Side-chain changes in a nanobody against a DUF5615 protein

The target is a DUF5615 domain-containing protein from Actinomycetota: MRLLLDEMLSRSIAEGLRRRGHDAIALTEDPSWVSLGDAEVLDLARTERRALVTNNVADFRALHLQATEPSAAGHFGIIFLSSRRRRRKSDTGPIIKALEEMLATHAQDDALANSEAWL

The starting binder is a nanobody, numbered sequentially along its chain: QVQLQESGGGLVQPGGSLRLSCAASGDIRSIYEAGWYRQAPGHQRELVAVKYSDGSTYYTESVKGRFTISRDNARKMVYLQMNSLKPEDTAVYYCNALLRLPSPVALVLRNYWGQGTQVTVSS

The two are predicted to dock like this:
């Protein structure tokens, strides 16, 4: 499973996952992805065949429901981080560990297709 | 083989009642959230009712007081009781649910749609 991290998340999470051999990138690592709206971010993740990692529950839950309507394009997964994890911005180690466990259990690129997951 | 299956549609006179059922089947842990949508000919699909995971409900204004959504978690069933039916309630009704899938490490929810069941209210 390949990951895309939302702009609100530290890029060090993606860097840490890459050091552990995973395919992960943050929105903040590509200048051409600056100022994308939430719908554009989900569409980018879909075209890149990546699961989106975000702490923005309200906006992306609504987009999840829209993207999974019968005629819609779908997505490769949305992983929500709990509010407890979000409160520890400077400590990315627990987040990296939780995502690595998810990647080990759900290894295929489409393992979370049209799904939301909560860590 | 995870799927939603609706039943209970049909033809009814104005003022009548119907109960729609939606069965979730396959390798799932539970129904997390469920709702009903409807689509009349020439209209967009519209939300009718939702039963959220915290037990709260939403109803679109045109059905408030007439329709009741309920859920049987043990049987993995969702119901829509429709009372005081009107001709404008005529539509195909779709079950929609976030189903909790097996995962040892996360809460994983996938969105599913049923095939639809026709409700016709006609004099």

Every structure and binding effect described here is computed rather than measured.

After L107→H in CDR3, the binder is predicted to lose affinity relative to the parent sequence, meaning the best design so far. Binder L107 pairs its backbone with that of W118, on a target strand, and also rests against that residue. The variant cannot be placed reliably on the target, but histidine is more polar than leucine and plausibly a poorer partner for the tryptophan.

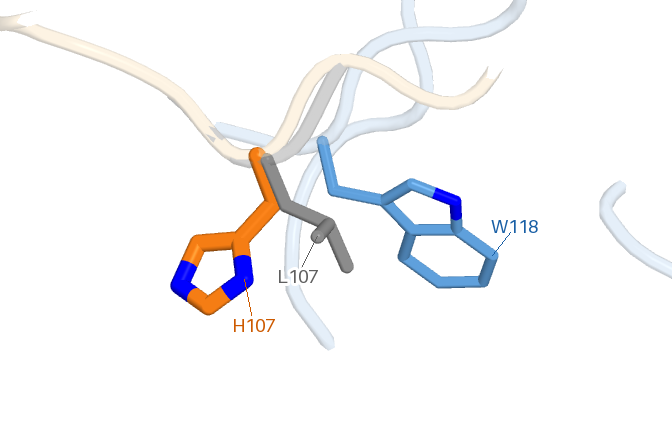
L107→H beside target W118, with the old side chain in gray, the new one in orange and the target in blue. Here and below, any dashes link polar atoms that lie close in one sampled model; the description keeps to bonds found in a majority of the models.

After E33→P + L109→N, the binder is expected to hold the target more loosely than the parent sequence does. Binder E33, in CDR1, forms a salt bridge with R61 on a target helix, while L109, in CDR3, lies against target E116 and shares a backbone hydrogen bond with it. Proline removes the charge and asparagine gives up hydrophobic surface. No dependable complex emerges, and either change could be responsible.

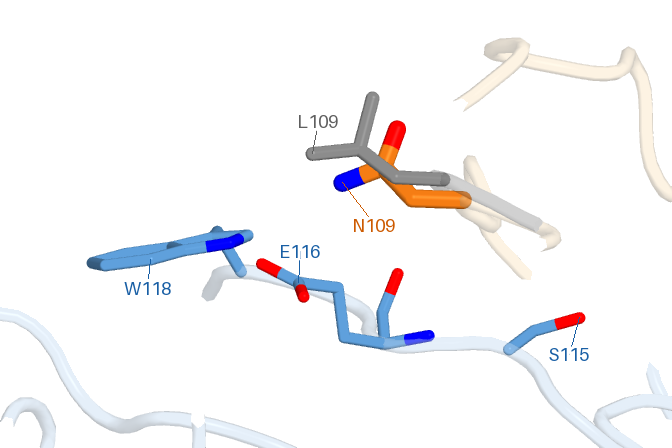
L109→N, overlaid on the earlier design's pose, with target S115, E116 and W118.

L107→F likely makes a poorer binder than the parent sequence, according to the prediction. Its position on the target is uncertain, so nothing shows the new ring stacking on target W118. Since phenylalanine is hydrophobic, polarity alone cannot explain both losses at this position. A rigid ring may simply fit badly where the two backbones pair.

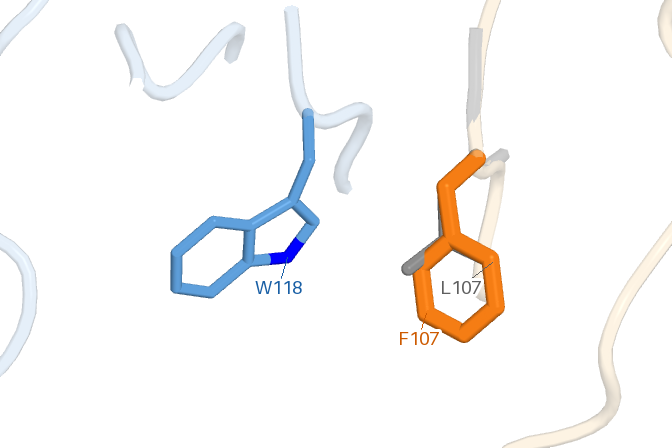
L107→F beside target W118.

Predicted binding under V105→I + N111→I is impaired. In the parent's CDR3, V105 nestles against M102 and T105 on a target helix. Binder N111 touches and hydrogen-bonds to target T68, and pairs its backbone with target N114. Isoleucine adds bulk at the first site and removes a polar amide at the second. The variant has no reliable placement, and the two effects cannot be separated.

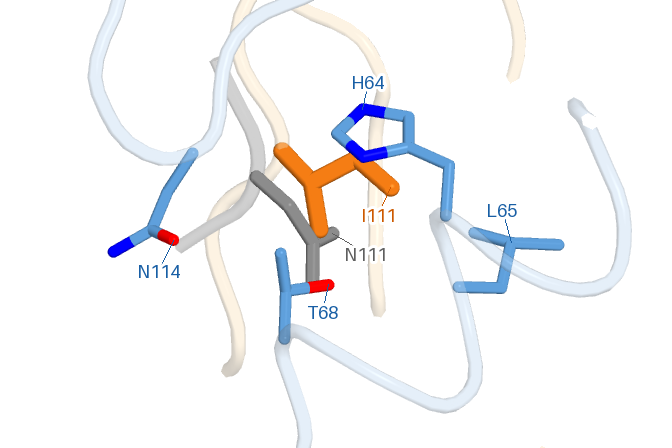
N111→I with target H64, L65, T68 and N114.

The binder with L109→I is a weaker predicted hit than the parent sequence. Isoleucine keeps leucine's size and hydrophobicity but branches next to the backbone. The new contacts are unresolved, though the loss suggests that the fit against target E116 depends on side-chain shape.

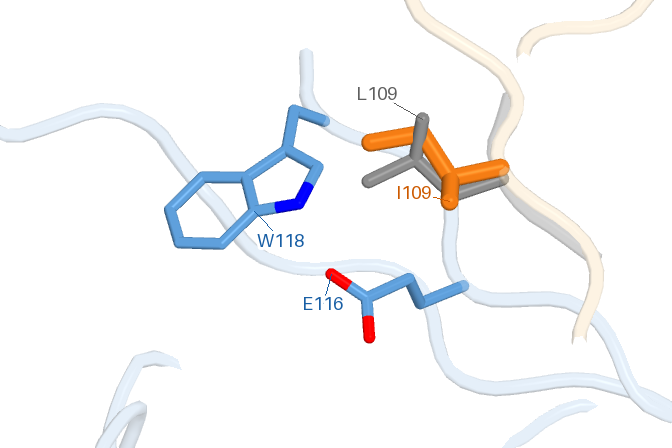
L109→I with target E116 and W118.

After L101→F + L107→M, both in CDR3, the binder shows a computed gain in affinity over the parent sequence. Binder L101 only grazes target S115, and F101 has no lasting contact. M107 keeps both the backbone hydrogen bond and the packing with target W118. Flexible methionine may adapt to the tryptophan where rings cannot, but the contacts do not explain the gain, and neither change can be credited alone. Both are carried forward.

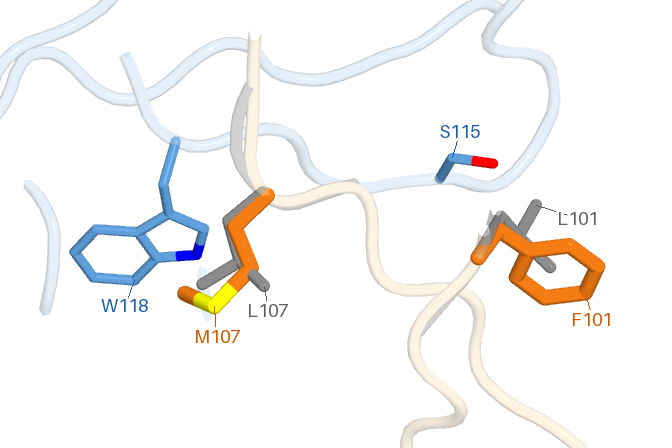
L101→F + L107→M with target S115 and W118.

After V108→Y + L109→Q, the binder is modelled as holding the target far more loosely than the parent sequence does. These CDR3 neighbours normally lie against target L112 and E116, respectively. Tyrosine is much larger than valine and may crowd the site, while glutamine replaces hydrophobic surface with an amide. Both explanations are inferences, since the variant finds no convincing position on the target.

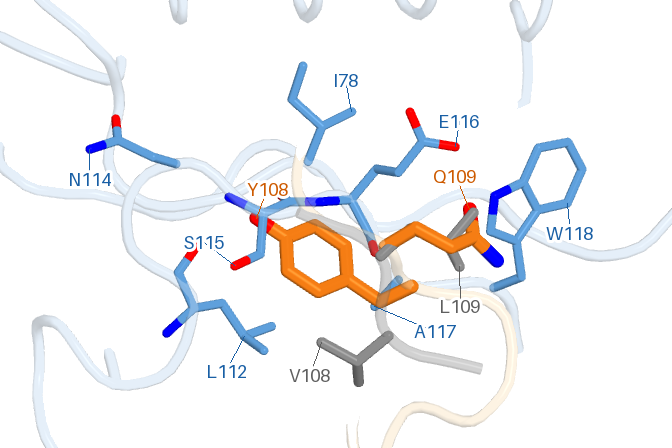
V108→Y + L109→Q, overlaid on the earlier design's pose, with target residues including I78, L112, E116 and W118.

S103→E is predicted to make a much poorer binder than the parent sequence. Binder S103, in CDR3, hydrogen-bonds to H106 in a target loop. Glutamate can also pair with histidine in principle, but here no trustworthy complex results. Its longer, charged side chain probably cannot reproduce the close approach that serine allows.

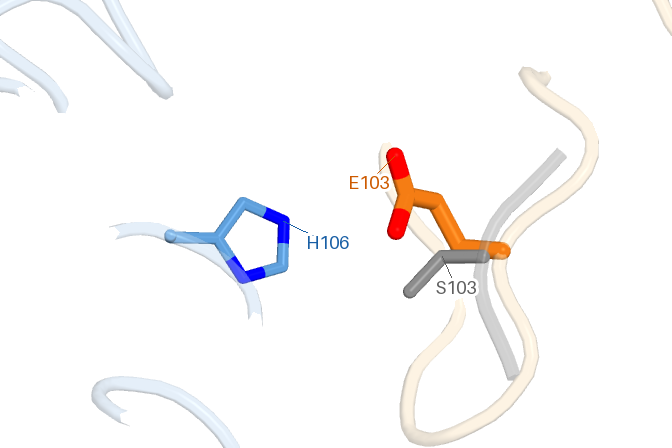
S103→E beside target H106.

Computed binding under S103→V + R110→K is severely impaired. Valine lacks the hydroxyl that binder S103 can offer target H106. Binder R110, also in CDR3, hydrogen-bonds to target S115 and the backbone of target A113, and lysine lacks arginine's broad array of donors. The variant's contacts are uncertain. The result fits a preference for serine at 103, but says little about lysine by itself.

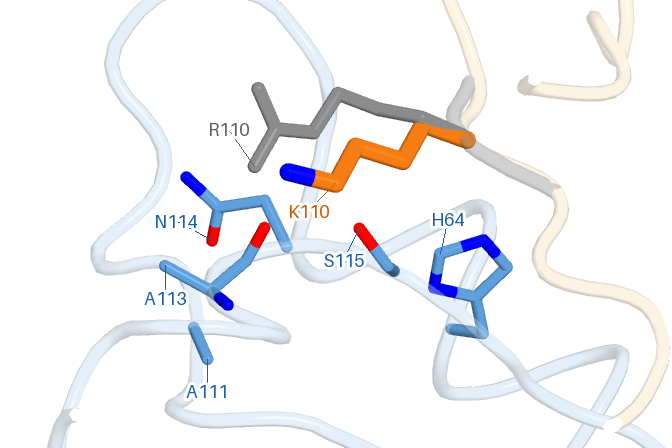
R110→K, overlaid on the earlier design's pose, with target residues including A113, N114 and S115.

The binder with L98→E is a stronger predicted hit than the parent sequence. Binder L98, in CDR3, leans on L65 in a target helix. Glutamate keeps that contact and adds a hydrogen bond to target H64, as suits a side chain with a hydrocarbon stem and a polar tip. There are costs: E98 sits near the like charge of target E116, binder N111 loses its hydrogen bond and packing with target T68, and framework W113 of the binder loses contact with target E69. The new bond apparently outweighs them, and E98 is kept.

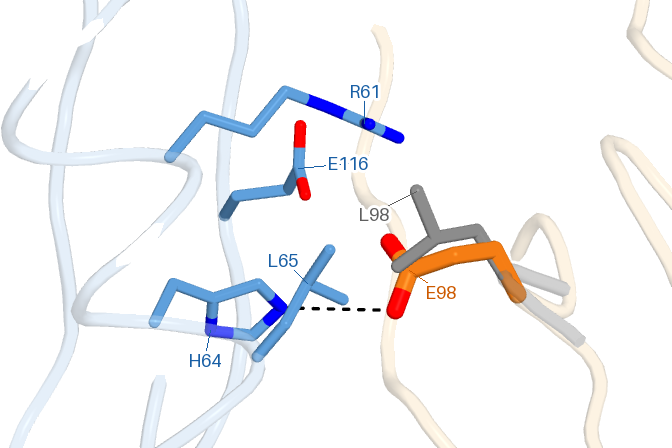
L98→E with target R61, H64, L65 and E116.

After V105→Q, the binder is expected to show a large loss in affinity relative to the parent sequence. Valine presents a compact hydrophobic surface to the target helix at M102 and T105, whereas glutamine is longer and polar. Its contacts cannot be assigned with confidence. Together with the earlier variant containing I105, this suggests a site that prefers a small nonpolar group.

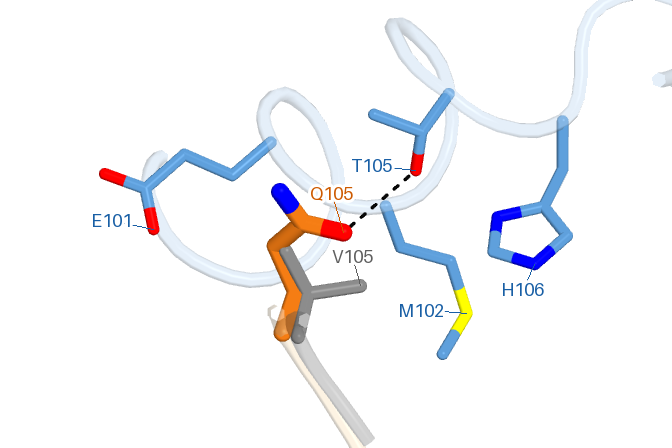
V105→Q with target E101, M102, T105 and H106.

After Y52→T + R110→S, the binder is predicted to hold the target more tightly than the parent sequence does. Binder position 52, in CDR2, makes no persistent contact with either side chain. S110 keeps the hydrogen bond to target S115, but gives up arginine's bond to the backbone of target A113 and its packing against target N114. These contacts do not account for the gain. Serine may be less costly to hold in place than a long, flexible arginine, although T52 could contribute indirectly. Both changes pass into the parent sequence.

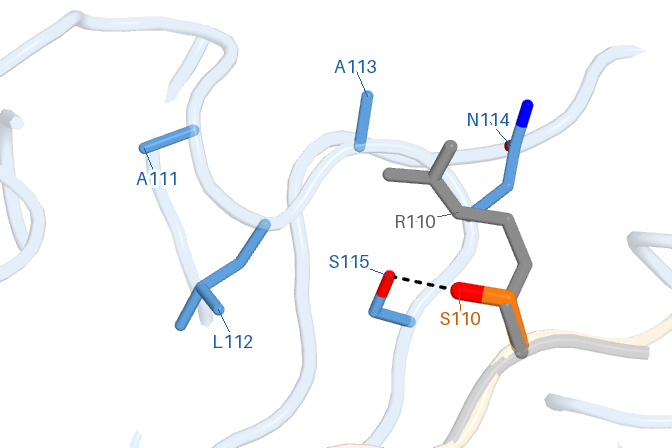
R110→S with target residues A111 through S115.

Modelled binding under E33→D + A106→S is greatly impaired. Aspartate keeps the charge of binder E33 but is one carbon shorter, so it may struggle to reach target R61. Binder A106, in CDR3, sits against target M102, where serine would bring a hydroxyl to a hydrophobic contact. The variant has no well-defined binding position, and either change or both could be at fault.

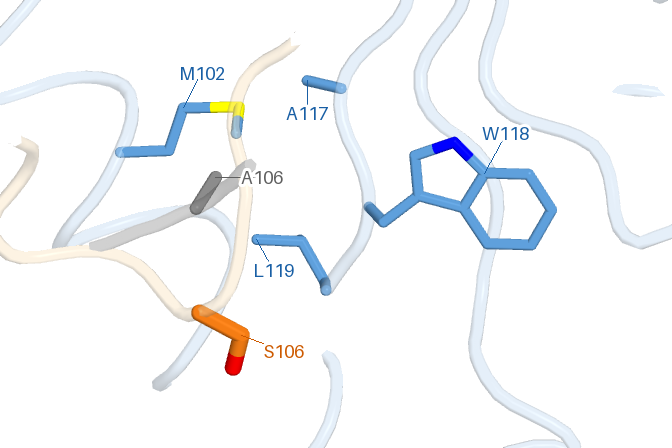
A106→S with target M102, A117, W118 and L119.

The binder with Y32→V + E33→N, both in CDR1, is a weaker computed hit than the parent sequence. Binder Y32 only brushes target R61 while E33 forms the salt bridge, and neither replacement keeps a steady contact. Elsewhere, binder E98 loses its hold on target H64 and L65. Binder S110 trades its hydrogen bond to target S115 for one to the backbone of target N114, and binder N111 regains its bond to target T68. Losing the salt bridge is a plausible cause, though the paired change prevents a firm conclusion.

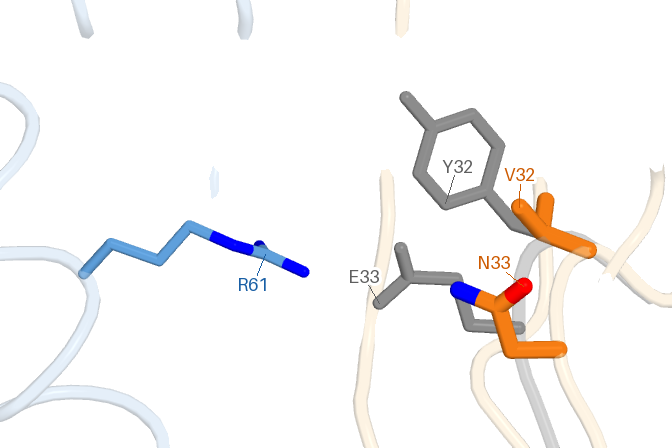
Y32→V + E33→N beside target R61.

V105→S + S110→R is expected to make a far poorer binder than the parent sequence. Binder V105 lies against target E101, M102 and T105. Serine still touches E101 and hydrogen-bonds to T105, but loses M102. The restored R110 rests on target N114 without the hydrogen bond to target S115, and binder E98 slips off target L65. The new polar bond seems a poor exchange for hydrophobic packing, although the arginine may share the blame.

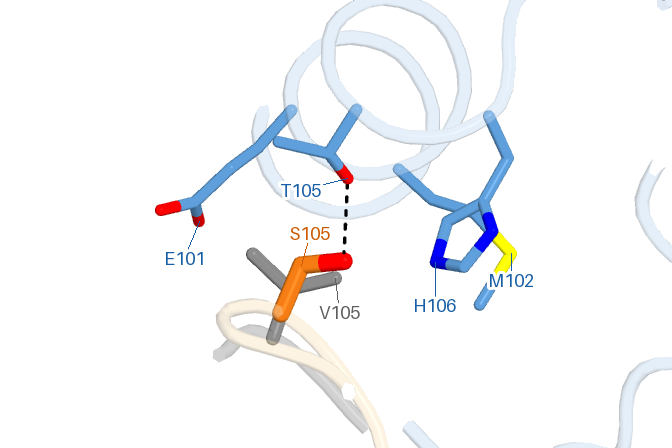
V105→S with target E101, M102, T105 and H106.

The best design overall carries Y52→T + L98→E + L101→F + L107→M + R110→S. It is predicted to bind far better than the starting nanobody, with moderate confidence in the modelled interface. In this model, binder E98 also forms a salt bridge with target R61, and binder N111 rests against target T68.

Its sequence is: QVQLQESGGGLVQPGGSLRLSCAASGDIRSIYEAGWYRQAPGHQRELVAVKTSDGSTYYTESVKGRFTISRDNARKMVYLQMNSLKPEDTAVYYCNAELRFPSPVAMVLSNYWGQGTQVTVSS

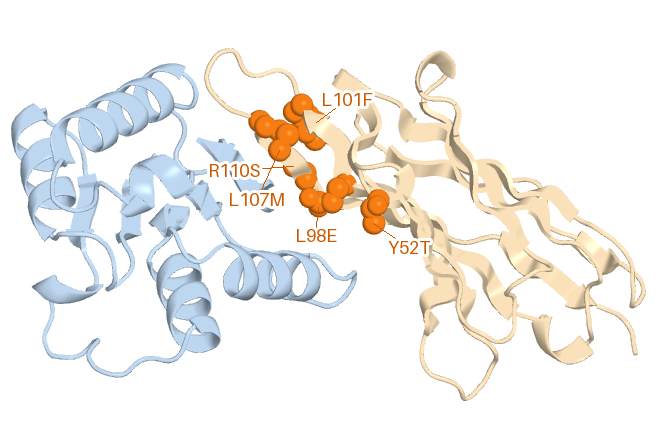
The whole final complex, with the target in pale blue, the binder in pale orange and the side chains that differ from the start as orange spheres.

The predictions favor a binder whose CDR3 pairs backbone to backbone with the target strand at E116 and W118. Along that stretch they favor nonpolar side chains without rings: methionine at binder 107, valine at 108 against target L112, and leucine at 109. Compact V105 and A106 cover the target helix around M102, while serines at binder 103 and 110 hydrogen-bond to target H106 and S115. M107 and S110 each arrive with a second change, so their separate worth is unknown.

The predictions also favor glutamates at binder 33 and 98 facing target R61, with E98 reaching target H64 and L65 as well. Binder P104, N111 and W113 add packing against target T105, T68 and P70. The clearest things to avoid in the binder are histidine or phenylalanine at 107, isoleucine at 109, glutamate at 103 and glutamine at 105. Paired changes further caution against replacing E33, enlarging V108, or putting polar side chains at 105, 106 and 109.